# Fitting a minibinder to a Nocardioides antitoxin-like protein

A tryptophan sits on a helix at this binding site, with methionine and valine side chains nearby and acidic residues around the edges. The target is a Nocardioides protein containing an antitoxin Xre/MbcA/ParS-like toxin-binding domain, possibly represented here by a single domain. All structures and binding effects described are computed, not measured.

Target sequence: MTGGQVHEMAEVVGPFWSEARAVAALGVSAETVASRRDSGTILALPTNDGVLVYPVDQFQKVGGGGDDVEVKPALLPFLRALRGFDPWAVAVLLHTPAPELDGATPLGWLSDGGAPDTLTRLGEVVAREWASSGPPSVGH

Starting minibinder, 89 residues: SDEEFLKRKAAVVMVILRAKKRMVKKIAKKYGMDEEEAKKKVKKYIKKERKLARKMLKNNPELAELVKEIIEEEGDEFLLEEFEEILKE

In silico complex, binder last:
């Protein structure tokens, strides 16, 4: 069995797709997914073995009734604001209540129809906090 | 590698501790209360995340040491107190 160890973090941020499943579900090439990782427009989590897994909660169905998905568009500015920080930290943040969101998690905020700009502002606040605190995370 | 993943786990614990700090500070300011009162109000909002952080730190003494070193380098007394409180249970 590949994919590295399942840790306590997976209970909070799962479920995950493999890269092959994410590529198929997005309907794009693996090269496009790699480009999106580099630009901060998809969240990928390296396991202990270095294999990438993709948290499913970032995706939504593309309109029109097909089976394809996209990263939630309202999430993109948040992910871009946090580009360069540890991706597991970002994933946990997506599941962590925030006072800026009236106690909702970022994902819950979007699911409840909360204003995307409020989430984007949280991402900017957190990015400044993380950049001004101790050593940056081990991500890229 | 195990060492790289240890640093990722440390980053996760720090996210949780910093989130609690930010929440306590904002609630204390919003309602004009001291931080100890605000901690009581915050308790239920981060129960799941606090449980995760505690489990990670208790299960891995090397992680606990790394997190403590990070907090001490930052000199953040709020985070140090919270780190110690999590380990008490």
């Amino acid at each position: 069995m590949t994919g590295g160890q399942v840790h306590e973090m997976a209970e909070v941020v799962g479920p995950f797709w493999s890269e092959a499943r994410a590529v198929a579900a997005l309907g794009v090439s693996a090269e496009t997914v790699a480009s999106r990782r580099d630009s901060g427009t998809i969240l990928a989590l390296p396991t202990n073995d270095g294999v990438l897994v993709y948290p499913v909660d970032q995706f939504q169905k593309v309109g029109g009734g097909g089976d394809d998905v996209e990263v939630k568009p309202a999430l993109l500015p948040f992910l871009r604001a946090l580009r360069g920080f540890d991706p597991w930290a970002v994933a946990v943040l997506l599941h962590t209540p925030a006072p800026e969101l009236d106690g909702a998690t970022p994902l819950g905020w979007l699911s409840d129809g909360g204003a995307p700009d409020t989430l984007t502002r949280l991402g900017e606040v957190v990015a400044r906090e993380w950049a001004s605190s101790g050593p940056p995370s081990v991500g890229h | 590698s195990d060492e790289e993943f240890l640093k990722r786990k440390a980053a996760v614990v720090m996210v949780i501790l910093r989130a609690k700090k930010r929440m306590v500070k904002k609630i204390a300011k919003k309602y004009g209360m001291d931080e100890e009162e605000a901690k009581k109000k915050v308790k239920k909002y981060i129960k799941k995340e606090r449980k995760l952080a505690r489990k990670m730190l208790k299960n891995n003494p090397e992680l606990a040491e790394l997190v403590k070193e990070i907090i001490e380098e930052e000199g953040d007394e709020f985070l140090l107190e919270e780190f110690e409180e999590i380990l008490k249970e």

The binder's helix 1 runs past target Trp88, Val92 and Trp130, while its helix 2 lies along target Glu8, Met9 and Val12. Each round alters the reference, meaning the best design so far, and is compared with it.

## Round 1: K9Q

K9Q is predicted to reduce target engagement. Lys9, in binder helix 1, only grazes target Met9, whereas glutamine hydrogen-bonds to target Gln5. However, binder Phe5 leaves target Thr47 and Trp88, and binder Arg8 leaves target Pro46. The lost packing may outweigh the new bond.

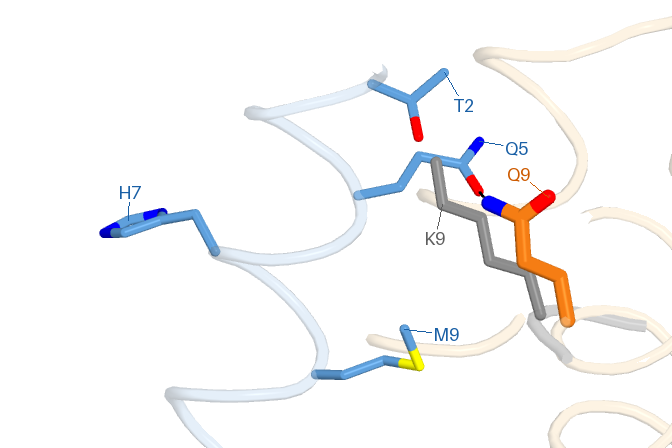
K9Q near target Gln5 and Met9, with the old side chain gray, the new one orange and target residues blue. These views use one predicted model apiece and draw its polar contacts as dashes; the description keeps to bonds found in a majority of the models.

## Round 2: E84K

Judged against the reference, the E84K variant's predicted hold is neither firmer nor looser. Neither side chain makes steady target contact from helix 4, which probably explains why reversing the charge matters so little.

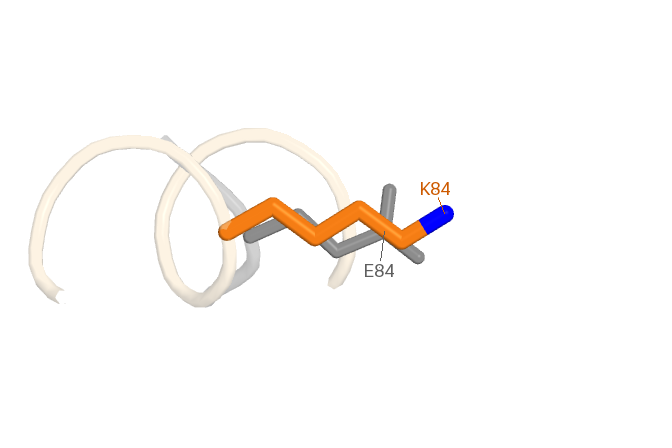
E84K, with no target residue close enough to be drawn.

## Round 3: L52Q

After L52Q, predicted binding falls sharply. Leu52, in helix 2, rests against target Glu8, Met9 and Val12. Glutamine hydrogen-bonds to the Glu8 backbone but loses Met9. A polar amide seems a poor replacement for leucine on this largely nonpolar patch.

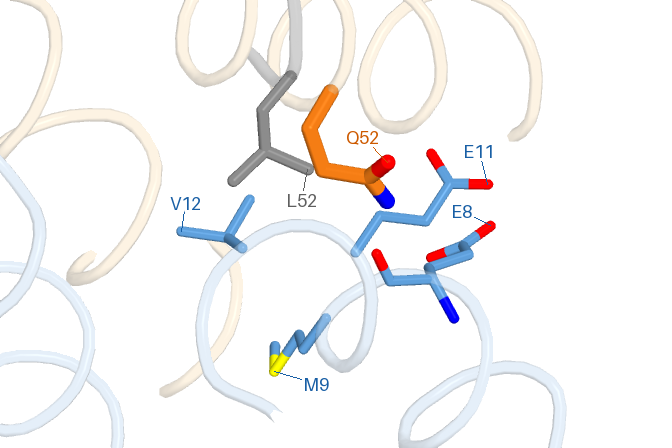
L52Q beside target Glu8, Met9 and Val12.

## Round 4: N59Y

N59Y is classed as neutral for predicted affinity. Asn59, in helix 2, hydrogen-bonds to target Glu8, which tyrosine merely brushes. That bond appears dispensable.

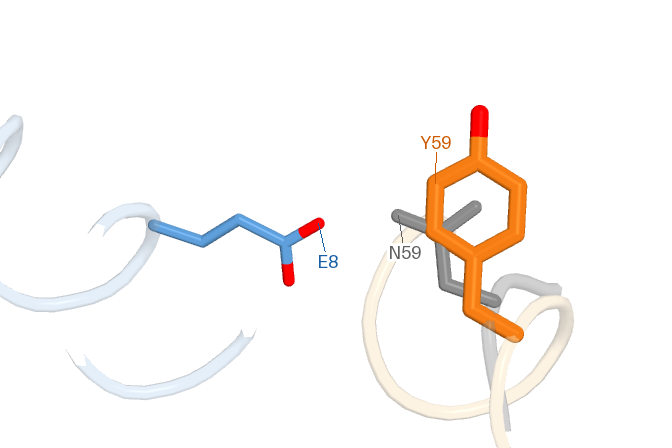
N59Y beside target Glu8.

## Round 5: R8K+V12L

The predicted effect of R8K+V12L is a large loss of engagement. In the reference, binder Arg8 forms a salt bridge with target Asp86 and touches Pro46, Trp88 and Val138, while binder Val12 nestles among target Met9, Trp88 and Val92. The variant has no reliably modelled binding position. Leucine may crowd a snug site, but the two substitutions cannot be separated.

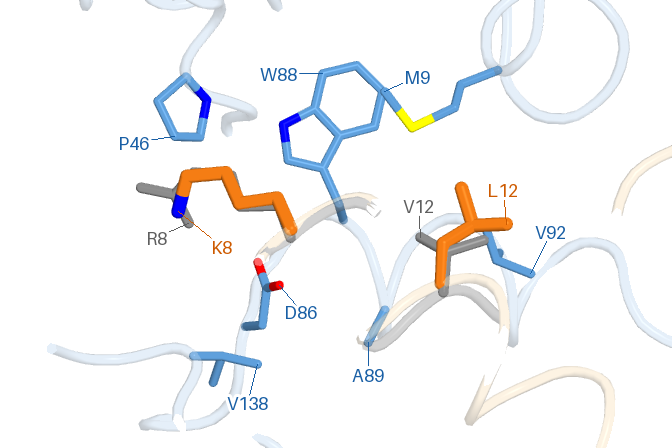
R8K+V12L among target Met9, Asp86, Trp88 and Val92.

## Round 6: Y45M+E49Q

The Y45M+E49Q variant is predicted to hold more firmly than the reference. In helix 2, Met45 skims target Pro97, as tyrosine does, and also Gly103. Gln49 keeps glutamate's contact with target Thr96 and adds a hydrogen bond to the His95 backbone. An amide can donate to a backbone carbonyl, as a carboxylate cannot, though either substitution could account for the gain. Binder Val15 also reaches target Val92. Both substitutions enter the reference.

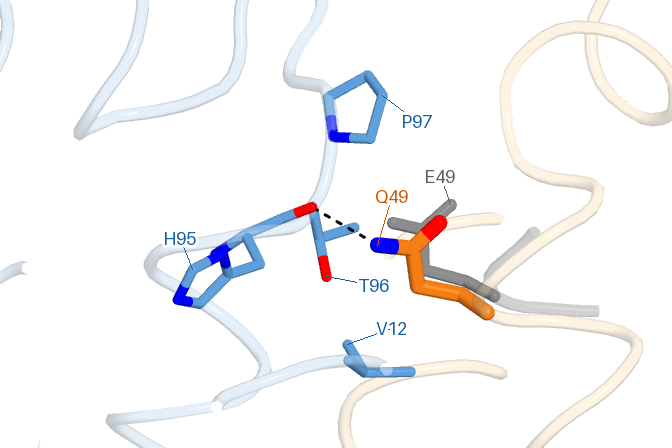
E49Q beside target His95, Thr96 and Pro97.

## Round 7: I46L+M56S

Following I46L+M56S, computed binding weakens. Both positions lie in helix 2. Leucine preserves Ile46's contact with target Pro97, but the short, polar serine gives up Met56's packing against target Met9. Binder Phe5 also loses target Met9 and Thr47. Uncovering Met9 is a plausible cause, although M56S is not tested alone.

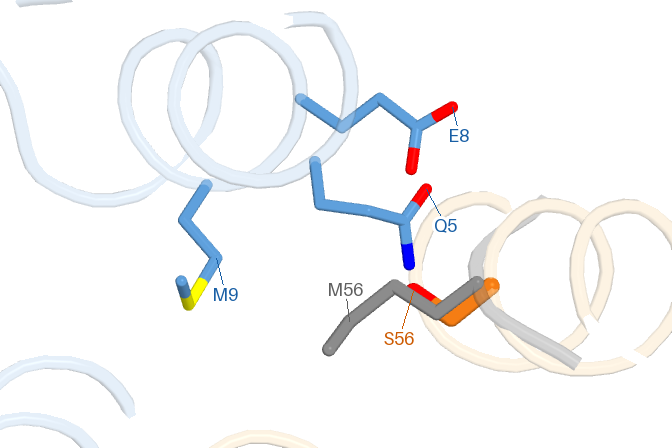
M56S near target Gln5, Glu8 and Met9.

## Round 8: R8Y+I16E

R8Y+I16E ranks as affinity-reducing in the prediction. In helix 1, Tyr8 retains arginine's packing against target Pro46, Asp86 and Trp88, but cannot form its salt bridge. Glu16 trades isoleucine's contact with target Val92 for a hydrogen bond to Thr96. Placing a charge beside a nonpolar surface may be costly, though either change could be responsible.

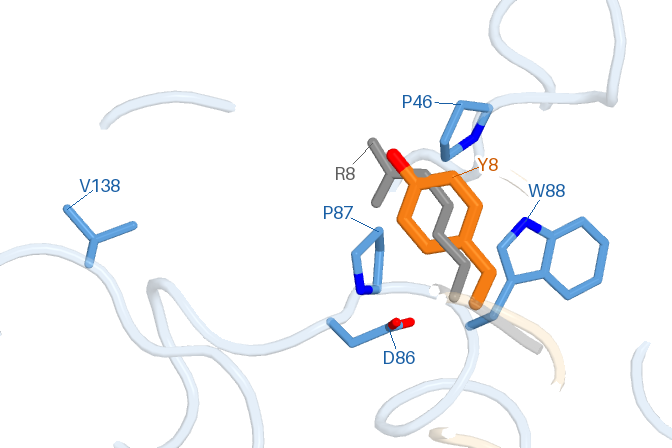
R8Y near target Pro46, Asp86 and Trp88.

## Round 9: A11T+E74Y

Modelled engagement drops with A11T+E74Y. Ala11, in helix 1, fits against target Asp86, which the branched threonine hardly reaches. In helix 3, Tyr74 keeps glutamate's contact with target Ser133 and adds a hydrogen bond to its backbone. The contacts do not clearly explain the decline.

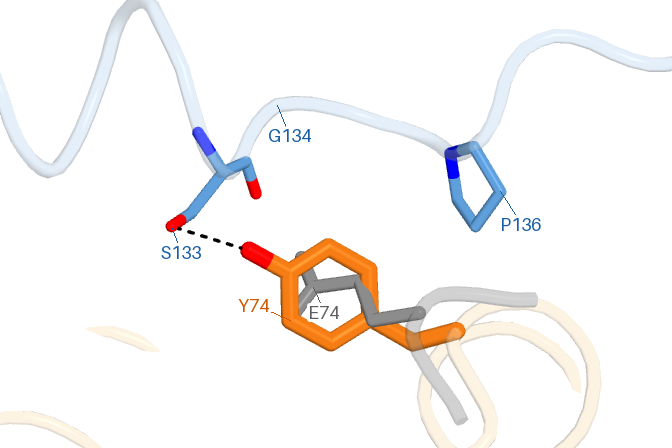
E74Y near target Ser133, Gly134 and Pro136.

## Round 10: R18Q+K48A

Against the reference, R18Q+K48A has a looser predicted hold. Arg18, in helix 1, lies against target Glu129; glutamine instead hydrogen-bonds to Trp130 and the Ser133 backbone. In helix 2, alanine loses most of Lys48's contact with target Val12. The new bonds may not compensate for losing a positive charge near Glu129 or cover over Val12.

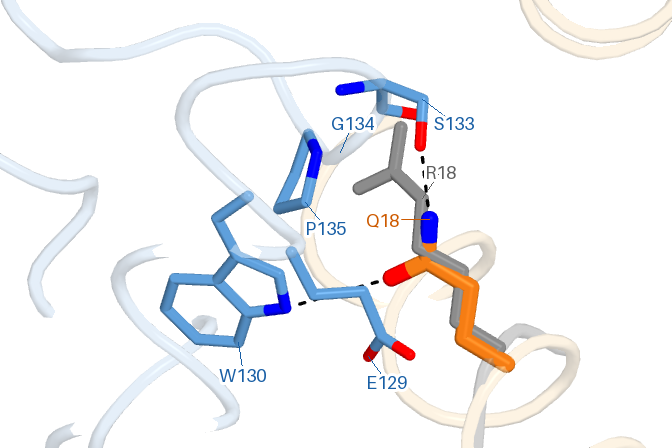
R18Q near target Glu129, Trp130 and Ser133.

## Round 11: K55E

Predicted binding after K55E is essentially unchanged. Lys55, in helix 2, touches target Glu8 and forms a salt bridge with Glu11. Glutamate loses the bridge and scarcely meets Glu8. Salt bridges exposed to water often contribute little, which may be the case here.

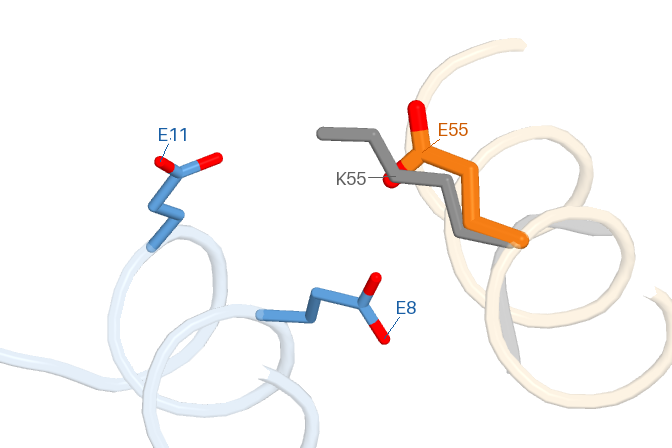
K55E near target Glu8 and Glu11.

## Round 12: R22W

R22W falls in the affinity-reducing class, as computed. From helix 1, Arg22 forms salt bridges with target Glu100 and Glu129. Tryptophan touches and hydrogen-bonds to Glu100 but bridges neither, and binder Arg18 loses Glu129. This acidic pair appears to prefer a positive partner.

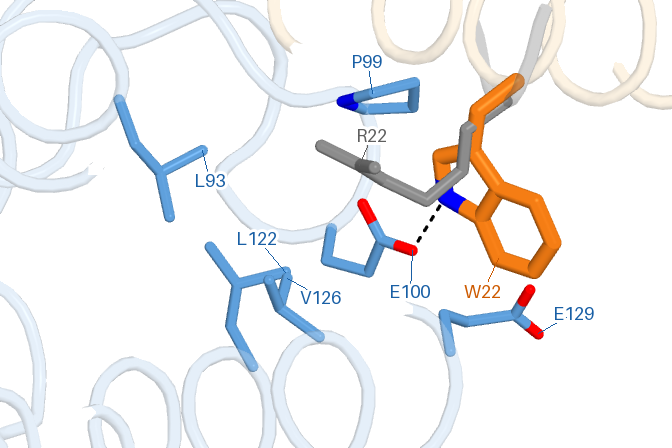
R22W near target Pro99, Glu100 and Glu129.

## Round 13: K9Q

On the current reference, K9Q again lowers predicted engagement. Binder Lys9 now both lies against target Gln5 and hydrogen-bonds to it; glutamine keeps only the bond. As in round 1, binder Phe5 loses target Thr47, suggesting that lysine helps seat this end of helix 1.

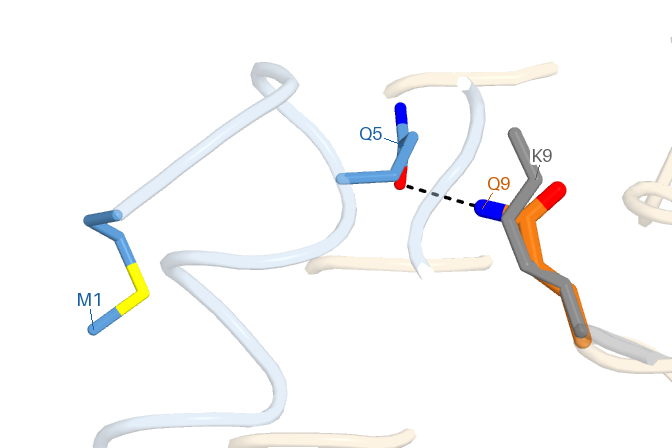
K9Q near target Met1 and Gln5.

## Round 14: K26H

Compared with the reference, K26H gives a firmer predicted hold. Lys26, in helix 1, touches target Pro99 and forms a salt bridge with Glu100. Histidine stays against Pro99 and hydrogen-bonds to Asp102 instead. Binder Met23 gains target Ala98 and Gly103, although binder Phe5 loses target Val6 and Met9. The compact ring may let this loop settle closer. K26H is carried forward.

Binder Val15 loses target Val92 here, as in several rejected variants, so that contact is a poor guide to outcome.

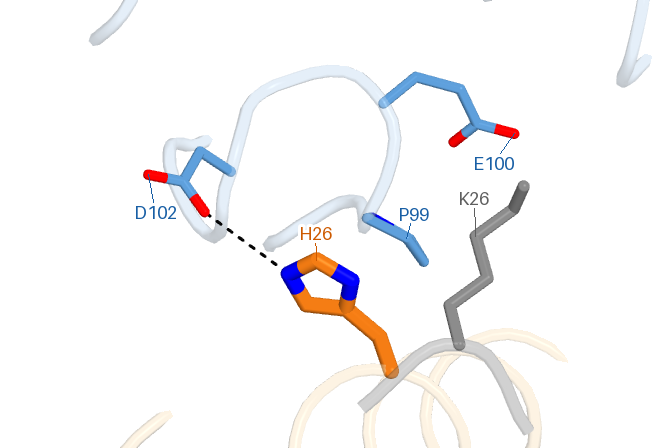
K26H beside target Pro99, Glu100 and Asp102.

## Round 15: F5H+M23V

After F5H+M23V, binding is predicted to be far weaker. In helix 1, His5 hydrogen-bonds to the backbone of target Asn48 but loses phenylalanine's contacts with Gln5 and Thr47. The shorter Val23 retains only glancing contact with the target's Pro97 loop, where methionine lies closely. Binder His26 and Lys30 both lose target Asp102. Reduced packing at either position could underlie the loss.

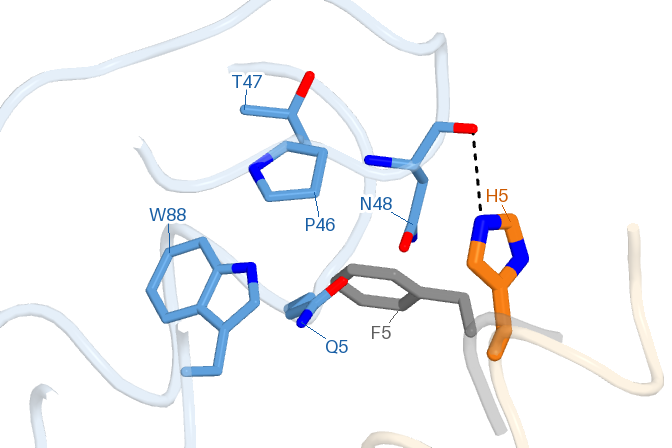
F5H near target Gln5, Thr47, Asn48 and Trp88.

## Round 16: R8S+V15A

The prediction classes R8S+V15A as affinity-enhancing. Ser8 replaces arginine's salt bridge to target Asp86 with a hydrogen bond and touches Trp88. Ala15 keeps valine's contacts with target Ala89 and Trp130. Binder Ser1 gains a backbone-to-backbone hydrogen bond with target Asn48, and binder Phe5 regains target Val6 and Met9, though binder Met23 loses some loop contact. Smaller side chains may let helix 1 seat better, but their separate contributions are unknown. Both are retained.

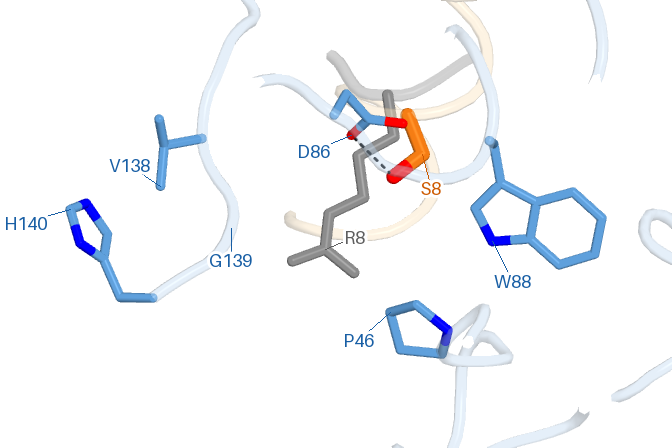
R8S near target Pro46, Asp86 and Trp88.

## Round 17: S1Y+K48W

S1Y+K48W reduces computed engagement. At the binder's N terminus, tyrosine touches target Asp49 and Gly50, but the backbone bond to Asn48 disappears. Trp48 loses lysine's contact with target Val12 and only grazes Glu11. Binder Asp2 also loses target Asn48, and binder Leu52 loses target Val12. Either bulky ring may displace its neighbours.

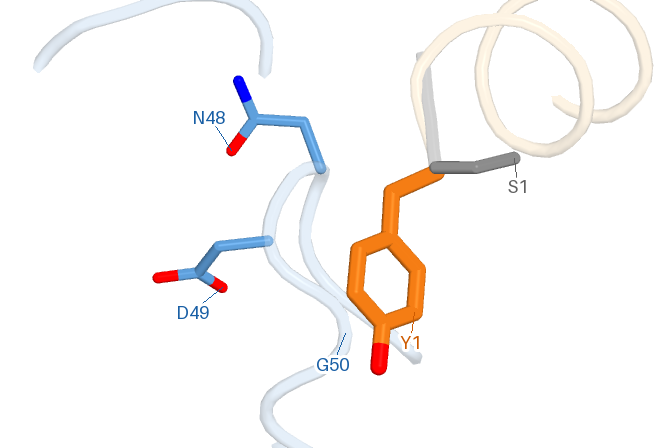
S1Y near target Asn48, Asp49 and Gly50.

## Round 18: S8R+Q49Y

Judged against the reference, the S8R+Q49Y variant's predicted hold is much looser. Binder Arg8 restores the salt bridge to target Asp86. Binder Tyr49, like glutamine, bonds to the target's His95 backbone, and it adds packing against Val12 and Pro97. Yet binder Ser1 loses target Asn48, and binder Leu52 loses target Met9. The added bulk may shift the helices, although neither substitution is isolated.

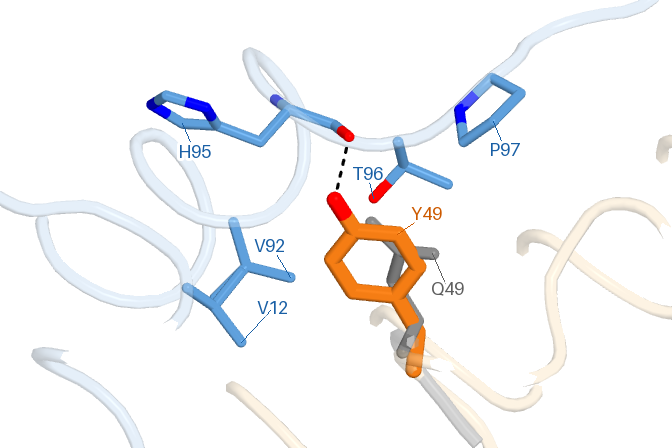
Q49Y among target Val12, His95, Thr96 and Pro97.

## Round 19: A11N+I70L

Binding after A11N+I70L is predicted to stay about the same. Binder Asn11 keeps alanine's contact with target Asp86 and adds a hydrogen bond. In helix 3, leucine loses Ile70's faint contact with target Pro135. With no evident net gain, the reference stands.

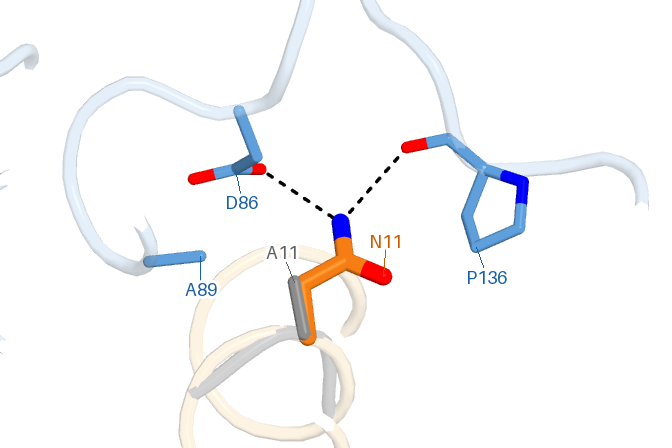
A11N near target Asp86, Ala89 and Pro136.

## The final design

The best design comes from round 16 and carries R8S+V15A+K26H+Y45M+E49Q. It is predicted to bind far better than the start, with a confidently modelled interface.

Final sequence: SDEEFLKSKAAVVMAILRAKKRMVKHIAKKYGMDEEEAKKKVKKMIKKQRKLARKMLKNNPELAELVKEIIEEEGDEFLLEEFEEILKE

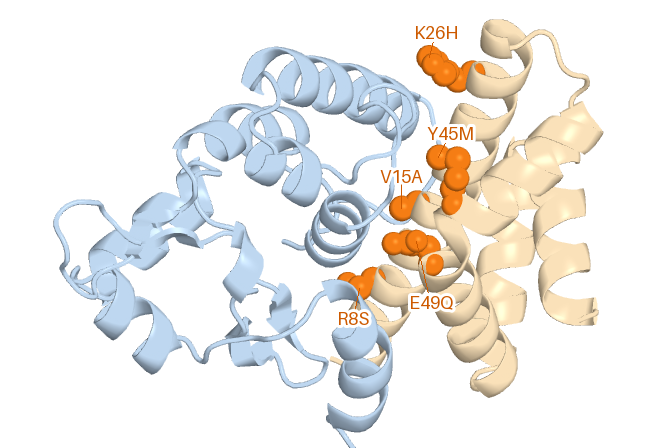
The final complex, with the target pale blue, the binder pale orange and side chains that differ from the start as orange spheres.

## What this target wants

The predictions favor nonpolar cover over target Met9, Val12, Trp88 and Val92, supplied by binder Phe5, Val12, Ile16, Leu52 and Met56. Leu52 has the clearest support; the others are changed only in pairs. Along helix 1, they favor small residues at binder positions 8 and 15 together, with serine bonding to target Asp86 and alanine facing Trp130.

Around this core, the favored binder residues are Lys9 beside target Gln5, Arg22 between target Glu100 and Glu129, and Met23 and His26 against the target's Pro99 loop. Binder Gln49, introduced with Met45, offers a neutral amide to the target's His95 backbone. Binder positions 55, 59 and 84 tolerate the changes tried.

The predictions argue against exchanging nonpolar packing for a hydrogen bond, removing the charge at binder position 22, and adding bulk that disturbs contacts with target Asn48, Met9 or Val12.